The binder covered a mixed surface on a PRC-barrel domain-containing protein from Candidatus Thermoplasmatota, where strands, loops and short helical stretches presented hydrophobic side chains among several lysines. The binder, an 86-residue miniprotein, met it with its fourth and fifth helices. All structures and binding changes described here came from computation, and none was measured.

Target sequence: MTYLSELRKKEVISADGHIIGTVQSAIITEERRIIGLTIKIKKKMIKTFEKKKPLFSSLFLDVKIEDIKAVQDKVILLYPLKELGLYLLPHNKKISAERLLGLEVLGREGKVVGTVEDMEIDTLIWTVPSLLIKIKKDTLETVKKDKCVLCGSQLHISMHHVVDIGDYVMLEMTVENIGQILKNISMR

Starting binder sequence: GKSVPEKVVEALKKGDVKKAIKLVAKYGVDLEELKEKFLGAGLTKEELEKMKDSIYDAWDEMDEQEEYFASEIVDVINEAAFEAAN

Predicted structure:
């Protein structure tokens, strides 16, 4: 498990140890699966990859999860530098997981809960098990009516509770249900 | 006077990458119109490559918003170069 924000800090390394860039973002489908990563390409590598993909910018390139060997302190790719041009893809701007960050989150009744602050990514099976929600001040005041002074303004919501993602993230639970969850967490 | 897309092309011809990115960020340049201005400028292959090289030279000094706009500008240059060759 890692947060998208932590994943974005990682260097990307070829199988033979060359640094090619850093993780810029993850590529997410409508089915909420991660299918790849977007790499911000290191300055000195831009022209190397540009020769293989002259129609598209090589400032950001995509890599499929099938071509990733491991995610640890670094992201290690399956192939040596000389072969990467065959496996790196033009960047697809439309399916970046970054689109989900900052989206407003609505409860089942249509009330605003907060915004998506981050997401957890399972880098072994490439799923998104949960979202990290920053709860809005107004909503926090409503759900803290029982004087929960130790409750944080952040909430991990399992993706199983997300009904739909469009211009908003729609939850199956109400603001009141969320208040109970926050109260139960703080009692632990 | 010159349109914002024309100013972007002129800035890049001078190697002023920072100005070009600022113009795109401040005024929200239409990328199709920008492509048309690159095509209309009659730039050689060598001139287009020089513009991209200037962007690449500045790449490590850009913040995230600048990186986004730089990538879009390079995409437009590549599209214009492709259309001019076909």
């Amino acid at each position: 498990m890692t947060y998208l924000s932590e994943l974005r800090k990682k260097e990307v390394i070829s199988a033979d140890g060359h640094i090619i860039g850093t993780v810029q973002s993850a590529i997410i489908t409508e089915e909420r699966r991660i299918i790849g990563l977007t790499i911000k390409i290191k300055k000195k590598m831009i022209k190397t990859f540009e020769k293989k993909k002259p129609l598209f910018s090589s400032l950001f390139l995509d890599v499929k999860i099938e071509d990733i060997k491991a995610v640890q302190d670094k992201v290690i790719l399956l192939y040596p530098l000389k072969e990467l041009g065959l496996y790196l893809l033009p960047h697809n701007k439309k399916i970046s997981a970054e689109r989900l960050l900052g989206l407003e989150v609505l409860g089942r009744e249509g009330k605003v809960v907060g915004t998506v602050e981050d997401m957890e990514i399972d880098t072994l099976i490439w799923t998104v098990p949960s979202l990290l929600i920053k709860i809005k001040k107004d909503t926090l005041e409503t759900v803290k009516k029982d004087k929960c002074v130790l409750c944080g303004s952040q909430l991990h919501i399992s993706m199983h509770h997300v009904v739909d993602i469009g211009d908003y993230v729609m939850l199956e639970m109400t603001v009141e249900n969320i208040g109970q969850i926050l109260k139960n967490i703080s009692m632990r | 006077g010159k349109s914002v897309p024309e100013k972007v092309v002129e800035a890049l011809k001078k190697g002023d990458v920072k100005k070009a990115i600022k113009l795109v960020a401040k005024y929200g340049v239409d990328l199709e119109e920008l492509k048309e201005k690159f095509l209309g400028a009659g730039l050689t292959k060598e001139e287009l490559e020089k513009m991209k090289d200037s962007i690449y030279d500045a790449w490590d000094e850009m913040d995230e918003q600048e990186e986004y706009f730089a990538s879009e500008i390079v995409d437009v240059i590549n599209e214009a170069a492709f259309e001019a060759a076909n």

Each mutant was compared with the parent sequence, meaning the best design up to that point.

The first mutant combined glutamate 49 to lysine, in helix 4, with asparagine 78 to glycine, in helix 5, and was predicted to bind far worse. Binder Glu49 had sat near the like-charged target Glu50, while Asn78 had rested against target Leu55. The mutant had no reliable modelled placement. Glycine removes a side chain and tends to destabilize helices, which may have outweighed any relief of repulsion, but neither edit was tested alone.

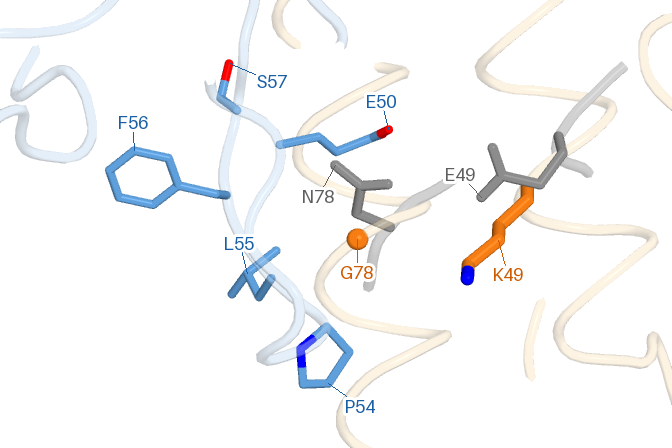
Asparagine 78 to glycine and glutamate 49 to lysine near target Glu50 and Leu55, with old side chains gray, new ones orange and target residues blue. In every panel, a dashed line is a polar contact in that particular model; the text follows the consensus of the predictions, so the two can differ.

Tyrosine 56 to glycine, in helix 4, gave a binder predicted to bind much more weakly than the parent sequence. The tyrosine had lain against target Ile46, Lys47, Glu50 and Leu59 and hydrogen-bonded to Glu50. With glycine, the complex could not be modelled with confidence, suggesting that this position needed a side chain to cover the target or steady the helix.

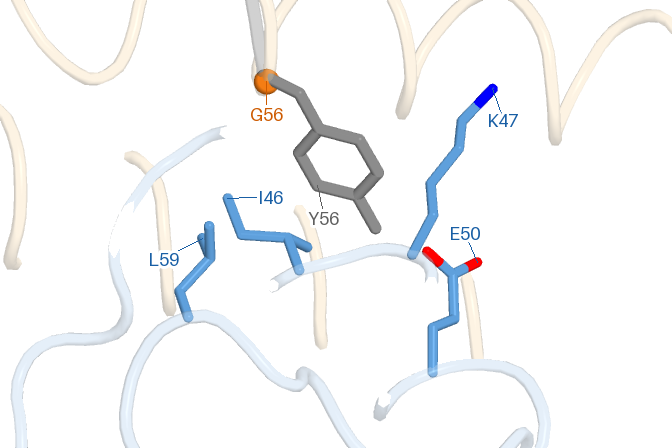
Tyrosine 56 to glycine, laid onto the parent's pose, with target Ile46, Lys47, Glu50 and Leu59.

With serine 71 to tyrosine and asparagine 78 to methionine, both in helix 5, the predicted advantage went heavily to the parent sequence. Binder Ser71 had touched target Phe60, and Asn78 had touched target Leu55. No dependable pose emerged. A bulky ring may not have fitted where serine did, although the methionine could also have been responsible.

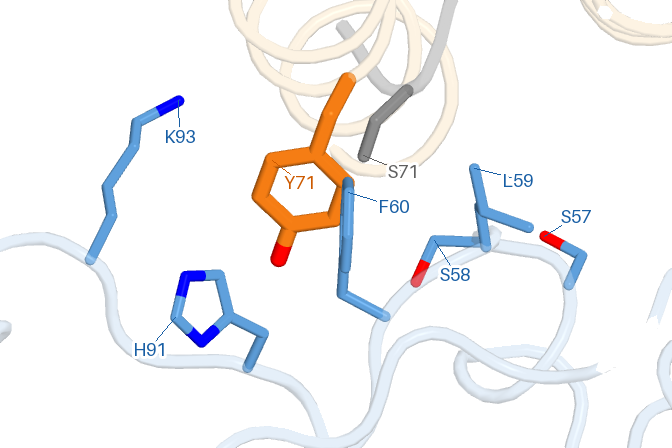
Serine 71 to tyrosine, with target Ser57, Leu59 and Phe60.

When tyrosine 56 to isoleucine and glutamate 72 to aspartate were applied, predicted binding went up. Ile56 kept only the contact with target Ile46, a natural hydrophobic partner. In helix 5, Glu72 had merely grazed target Lys93, whereas the shorter Asp72 formed a salt bridge with it. Binder Tyr68 also gained contacts with target Gln24 and Phe60. This comparison could not divide the credit, and both edits entered the parent sequence.

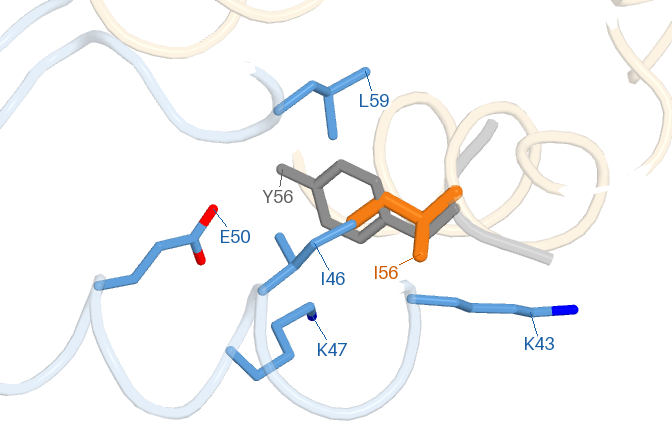
Tyrosine 56 to isoleucine, with target Lys43, Ile46, Glu50 and Leu59.

The mutant carrying lysine 52 to aspartate and glutamate 64 to leucine was expected to bind far worse. In helix 4, Lys52 had formed a salt bridge with target Glu50; aspartate put a like charge there, though it hydrogen-bonded to target Ser57. In helix 5, Glu64 had paired with target Arg8 and hydrogen-bonded to Gln24, while leucine only leaned on Arg8. Losing these charge pairs probably outweighed removing an acid from beside target Glu98.

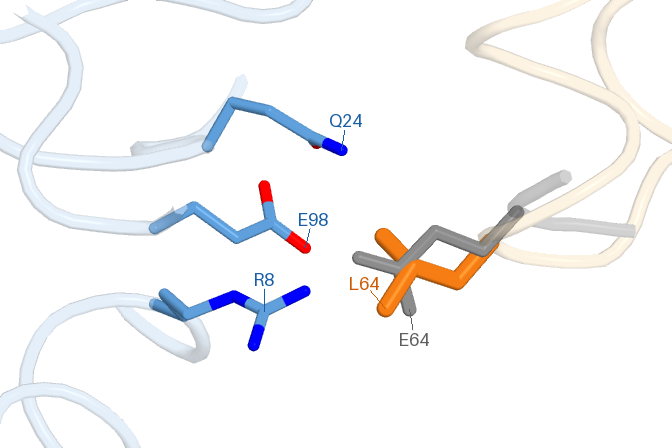
Glutamate 64 to leucine, with target Arg8, Gln24 and Glu98.

Tyrosine 68 to glutamate, in helix 5, produced weaker computed binding than the parent sequence. The tyrosine had packed against target Gln24 and Phe60 and hydrogen-bonded to Gln24 and Glu98. Glutamate lost these interactions and brought a negative charge close to Glu98, so both poorer packing and repulsion were plausible causes.

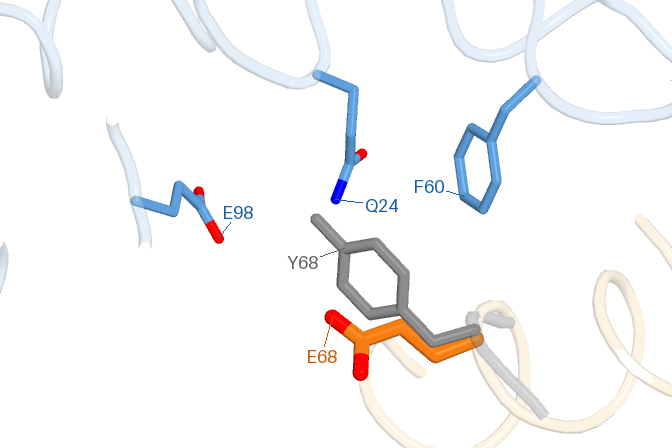
Tyrosine 68 to glutamate, with target Gln24, Phe60 and Glu98.

Against aspartate 72 to glutamate plus valine 74 to alanine, both in helix 5, the parent sequence held the predicted advantage. Glu72 retained the salt bridge with target Lys93, and Ala74 still touched target Leu59. Alanine offers less hydrophobic surface than valine, however, and binder Tyr68 lost its hydrogen bonds to target Gln24 and Glu98. Either change might have mattered.

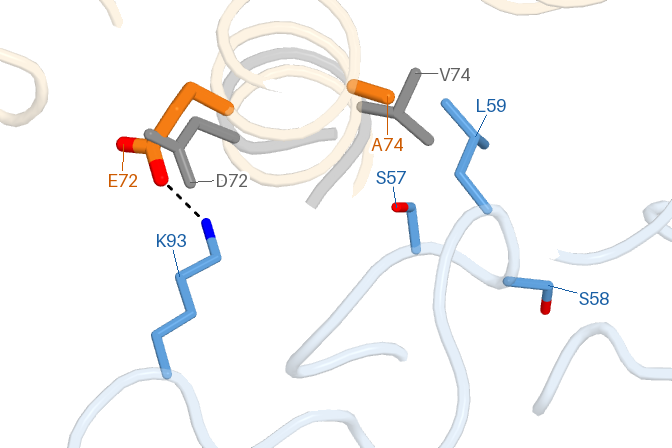
Valine 74 to alanine and aspartate 72 to glutamate, with target Leu59 and Lys93.

Applying glutamate 67 to alanine and tyrosine 68 to arginine raised predicted binding. These helix 5 neighbours both changed partners. Ala67 gave up a salt bridge with target Lys40 but stayed against that residue and added contact with Phe60. Arg68 kept the Phe60 contact, left Gln24, hydrogen-bonded to target His91 and formed a salt bridge with Glu98. Binder Trp59 and Asp60 also gained hydrogen bonds involving backbone, to target Lys40 and Lys43 respectively. Both edits were carried forward.

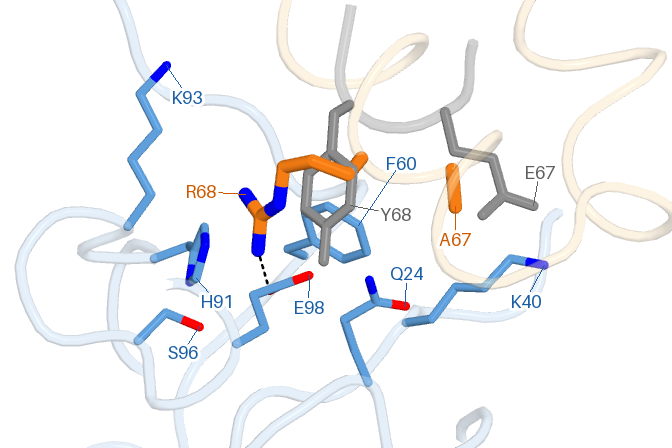
Tyrosine 68 to arginine and glutamate 67 to alanine, with target Lys40, Phe60, His91 and Glu98.

The arginine 68 to tyrosine mutant was predicted to bind better and became the parent sequence. The restored ring lay against target Gln24, Phe60 and Glu98, replacing the salt bridge to Glu98 with a hydrogen bond, and binder Asp75 gained a salt bridge with target Lys93. A ring with a polar tip apparently suited this pocket better than either charge. The reversal also isolated glutamate 67 to alanine as beneficial, since it was now the only difference from the parent of two steps earlier.

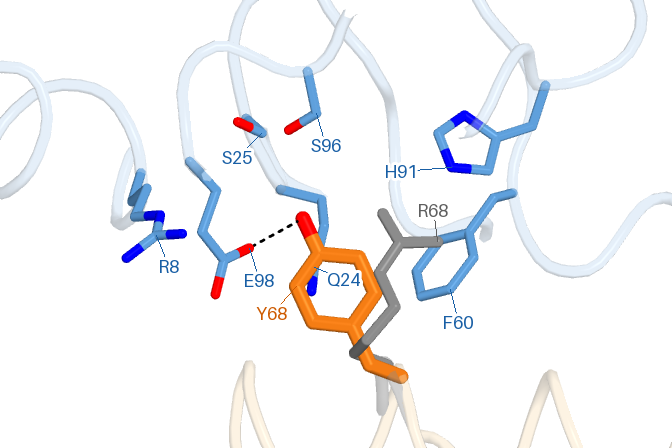
Arginine 68 to tyrosine, with target Gln24, Phe60 and Glu98.

Methionine 62 to glutamate, together with glutamate 79 to leucine, was computed to bind more weakly than the parent sequence. Position 62, in the loop between the two helices, kept its backbone hydrogen bond to target Lys40. Position 79, in helix 5, still lay against target Leu55. The contacts did not explain the decline.

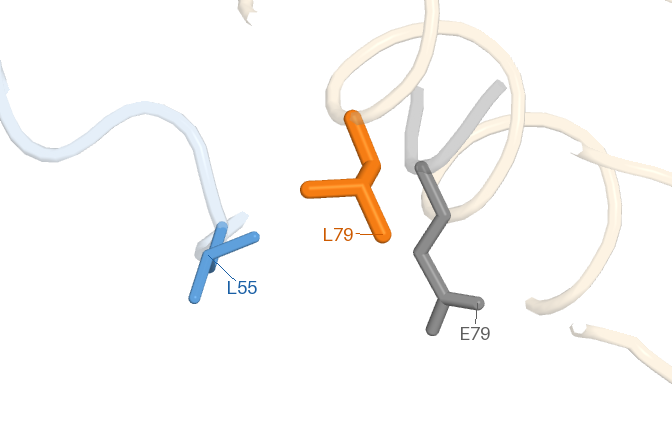
Glutamate 79 to leucine, with target Leu55.

In the comparison with isoleucine 56 to tyrosine, the prediction favored the parent sequence. Ile56 had by now settled against target Lys43, whereas tyrosine touched Ile46 and Leu59. Binder Asp57 exchanged a backbone hydrogen bond to Lys43 for a salt bridge, and binder Phe82 lost target Pro54. With glycine also disfavored, a medium-sized hydrophobic side chain seemed to seat helix 4 best.

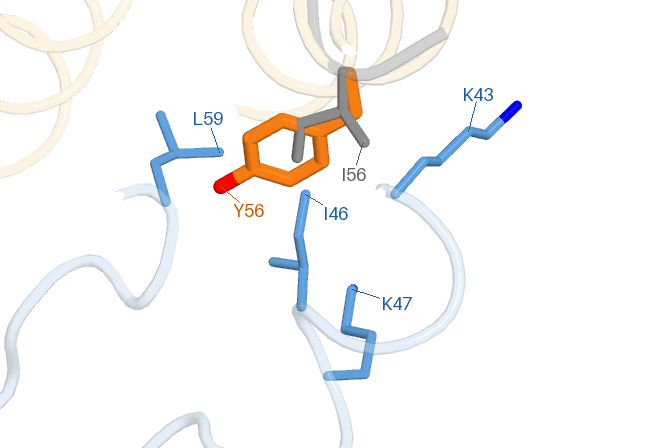
Isoleucine 56 to tyrosine, with target Lys43, Ile46 and Leu59.

With aspartate 75 to lysine and glutamate 79 to aspartate applied in helix 5, predicted binding went down. Asp75 had paired with target Lys93, and Glu79 had reached target Leu55. Neither replacement held a lasting contact. Lysine could not pair with another lysine, and aspartate was probably too short to reach the leucine.

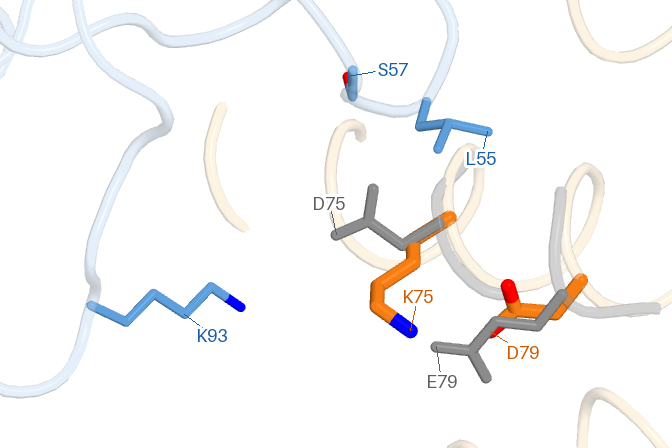
Aspartate 75 to lysine and glutamate 79 to aspartate, with target Leu55 and Lys93.

The mutant with tryptophan 59 to phenylalanine, in helix 4, and tyrosine 68 to leucine was predicted to bind far worse. Phe59 still packed against target Lys40, Leu59 and Phe60 and added Ile46, but lacked the ring NH with which tryptophan could hydrogen-bond to the backbone of target Ile41. Leu68 kept only Phe60, losing Gln24 and Glu98. Salt bridges gained elsewhere did not compensate, suggesting that one or both polar aromatic rings mattered greatly.

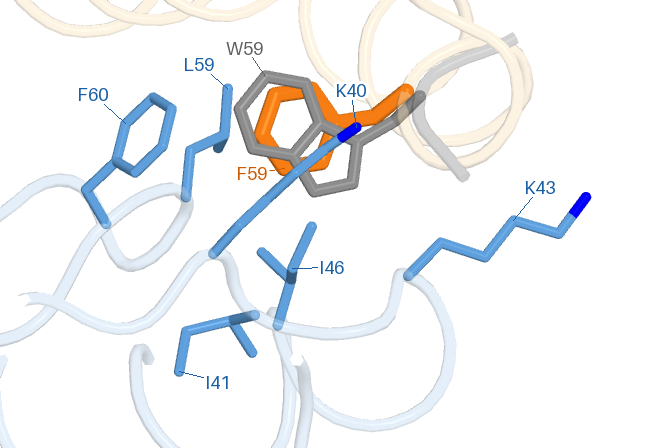
Tryptophan 59 to phenylalanine, with target Lys40, Ile41, Leu59 and Phe60.

Glutamate 64 to arginine with alanine 67 to lysine, both in helix 5, gave much weaker predicted binding than the parent sequence. Glu64 had rested on target Gln24 with a backbone hydrogen bond, and Ala67 had fitted against target Lys40 and Phe60. The mutant's position on the target was uncertain. Long positive side chains near target Arg8 and Lys40 could have caused repulsion and crowding.

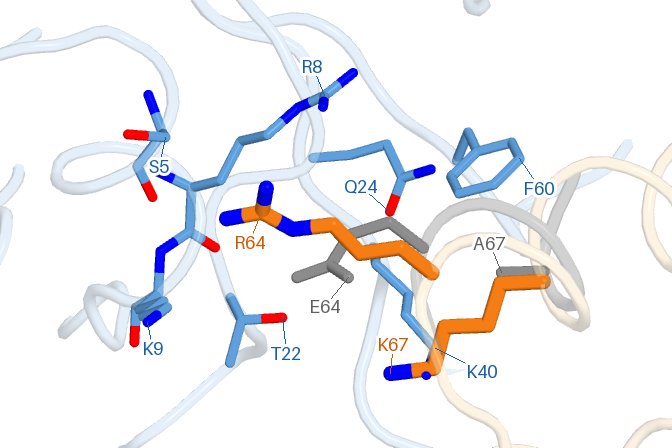
Glutamate 64 to arginine and alanine 67 to lysine, laid onto the parent's pose, with target Arg8, Gln24, Lys40 and Phe60.

Set beside glutamine 65 to asparagine plus alanine 67 to glycine, the parent sequence had the predicted advantage. In helix 5, Gln65 had only brushed target Glu98, and asparagine made no persistent contact. Gly67 lost target Lys40 and scarcely reached Phe60. The missing methyl group, useful for both packing and helix stability, was the likelier cause, though it was not isolated.

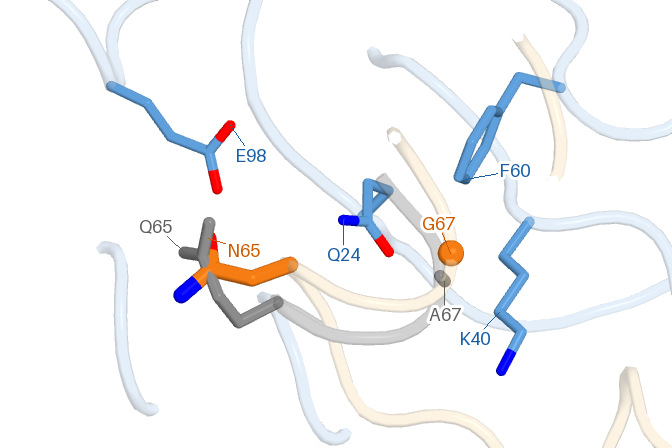
Alanine 67 to glycine and glutamine 65 to asparagine, with target Lys40, Phe60 and Glu98.

The best design carried tyrosine 56 to isoleucine, glutamate 67 to alanine and glutamate 72 to aspartate. It was predicted to bind far better than the starting binder, with a confidently modelled interface.

Final binder sequence: GKSVPEKVVEALKKGDVKKAIKLVAKYGVDLEELKEKFLGAGLTKEELEKMKDSIIDAWDEMDEQEAYFASDIVDVINEAAFEAAN

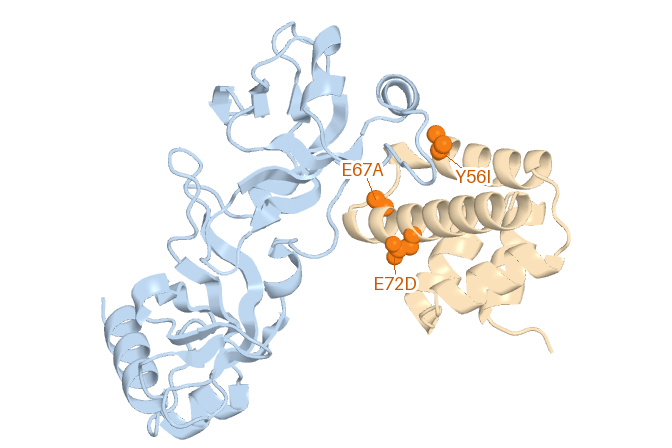
The final complex, with the target pale blue, the binder pale orange and side chains that differ from the start as orange spheres.

The predictions favored a binder that surrounded target Phe60 with Trp59, Ala67, Tyr68 and Ser71. Positions 59 and 68 appeared to need aromatic rings able to hydrogen-bond, to the target's Ile41 backbone and Glu98 respectively. Position 67 suited a small methyl group, and position 56 a branched hydrophobic side chain near target Lys43. On evidence from paired edits, the predictions also favored keeping serine at 71, glutamate at 64 beside target Gln24, aspartates at 72 and 75 facing target Lys93, and Val74 and Glu79 against target Leu59 and Leu55. They disfavored mutants that put glycine in the contacting helices, bulk at 71, an acid beside target Glu98 at 68, or positive charges facing the target's lysines and arginine.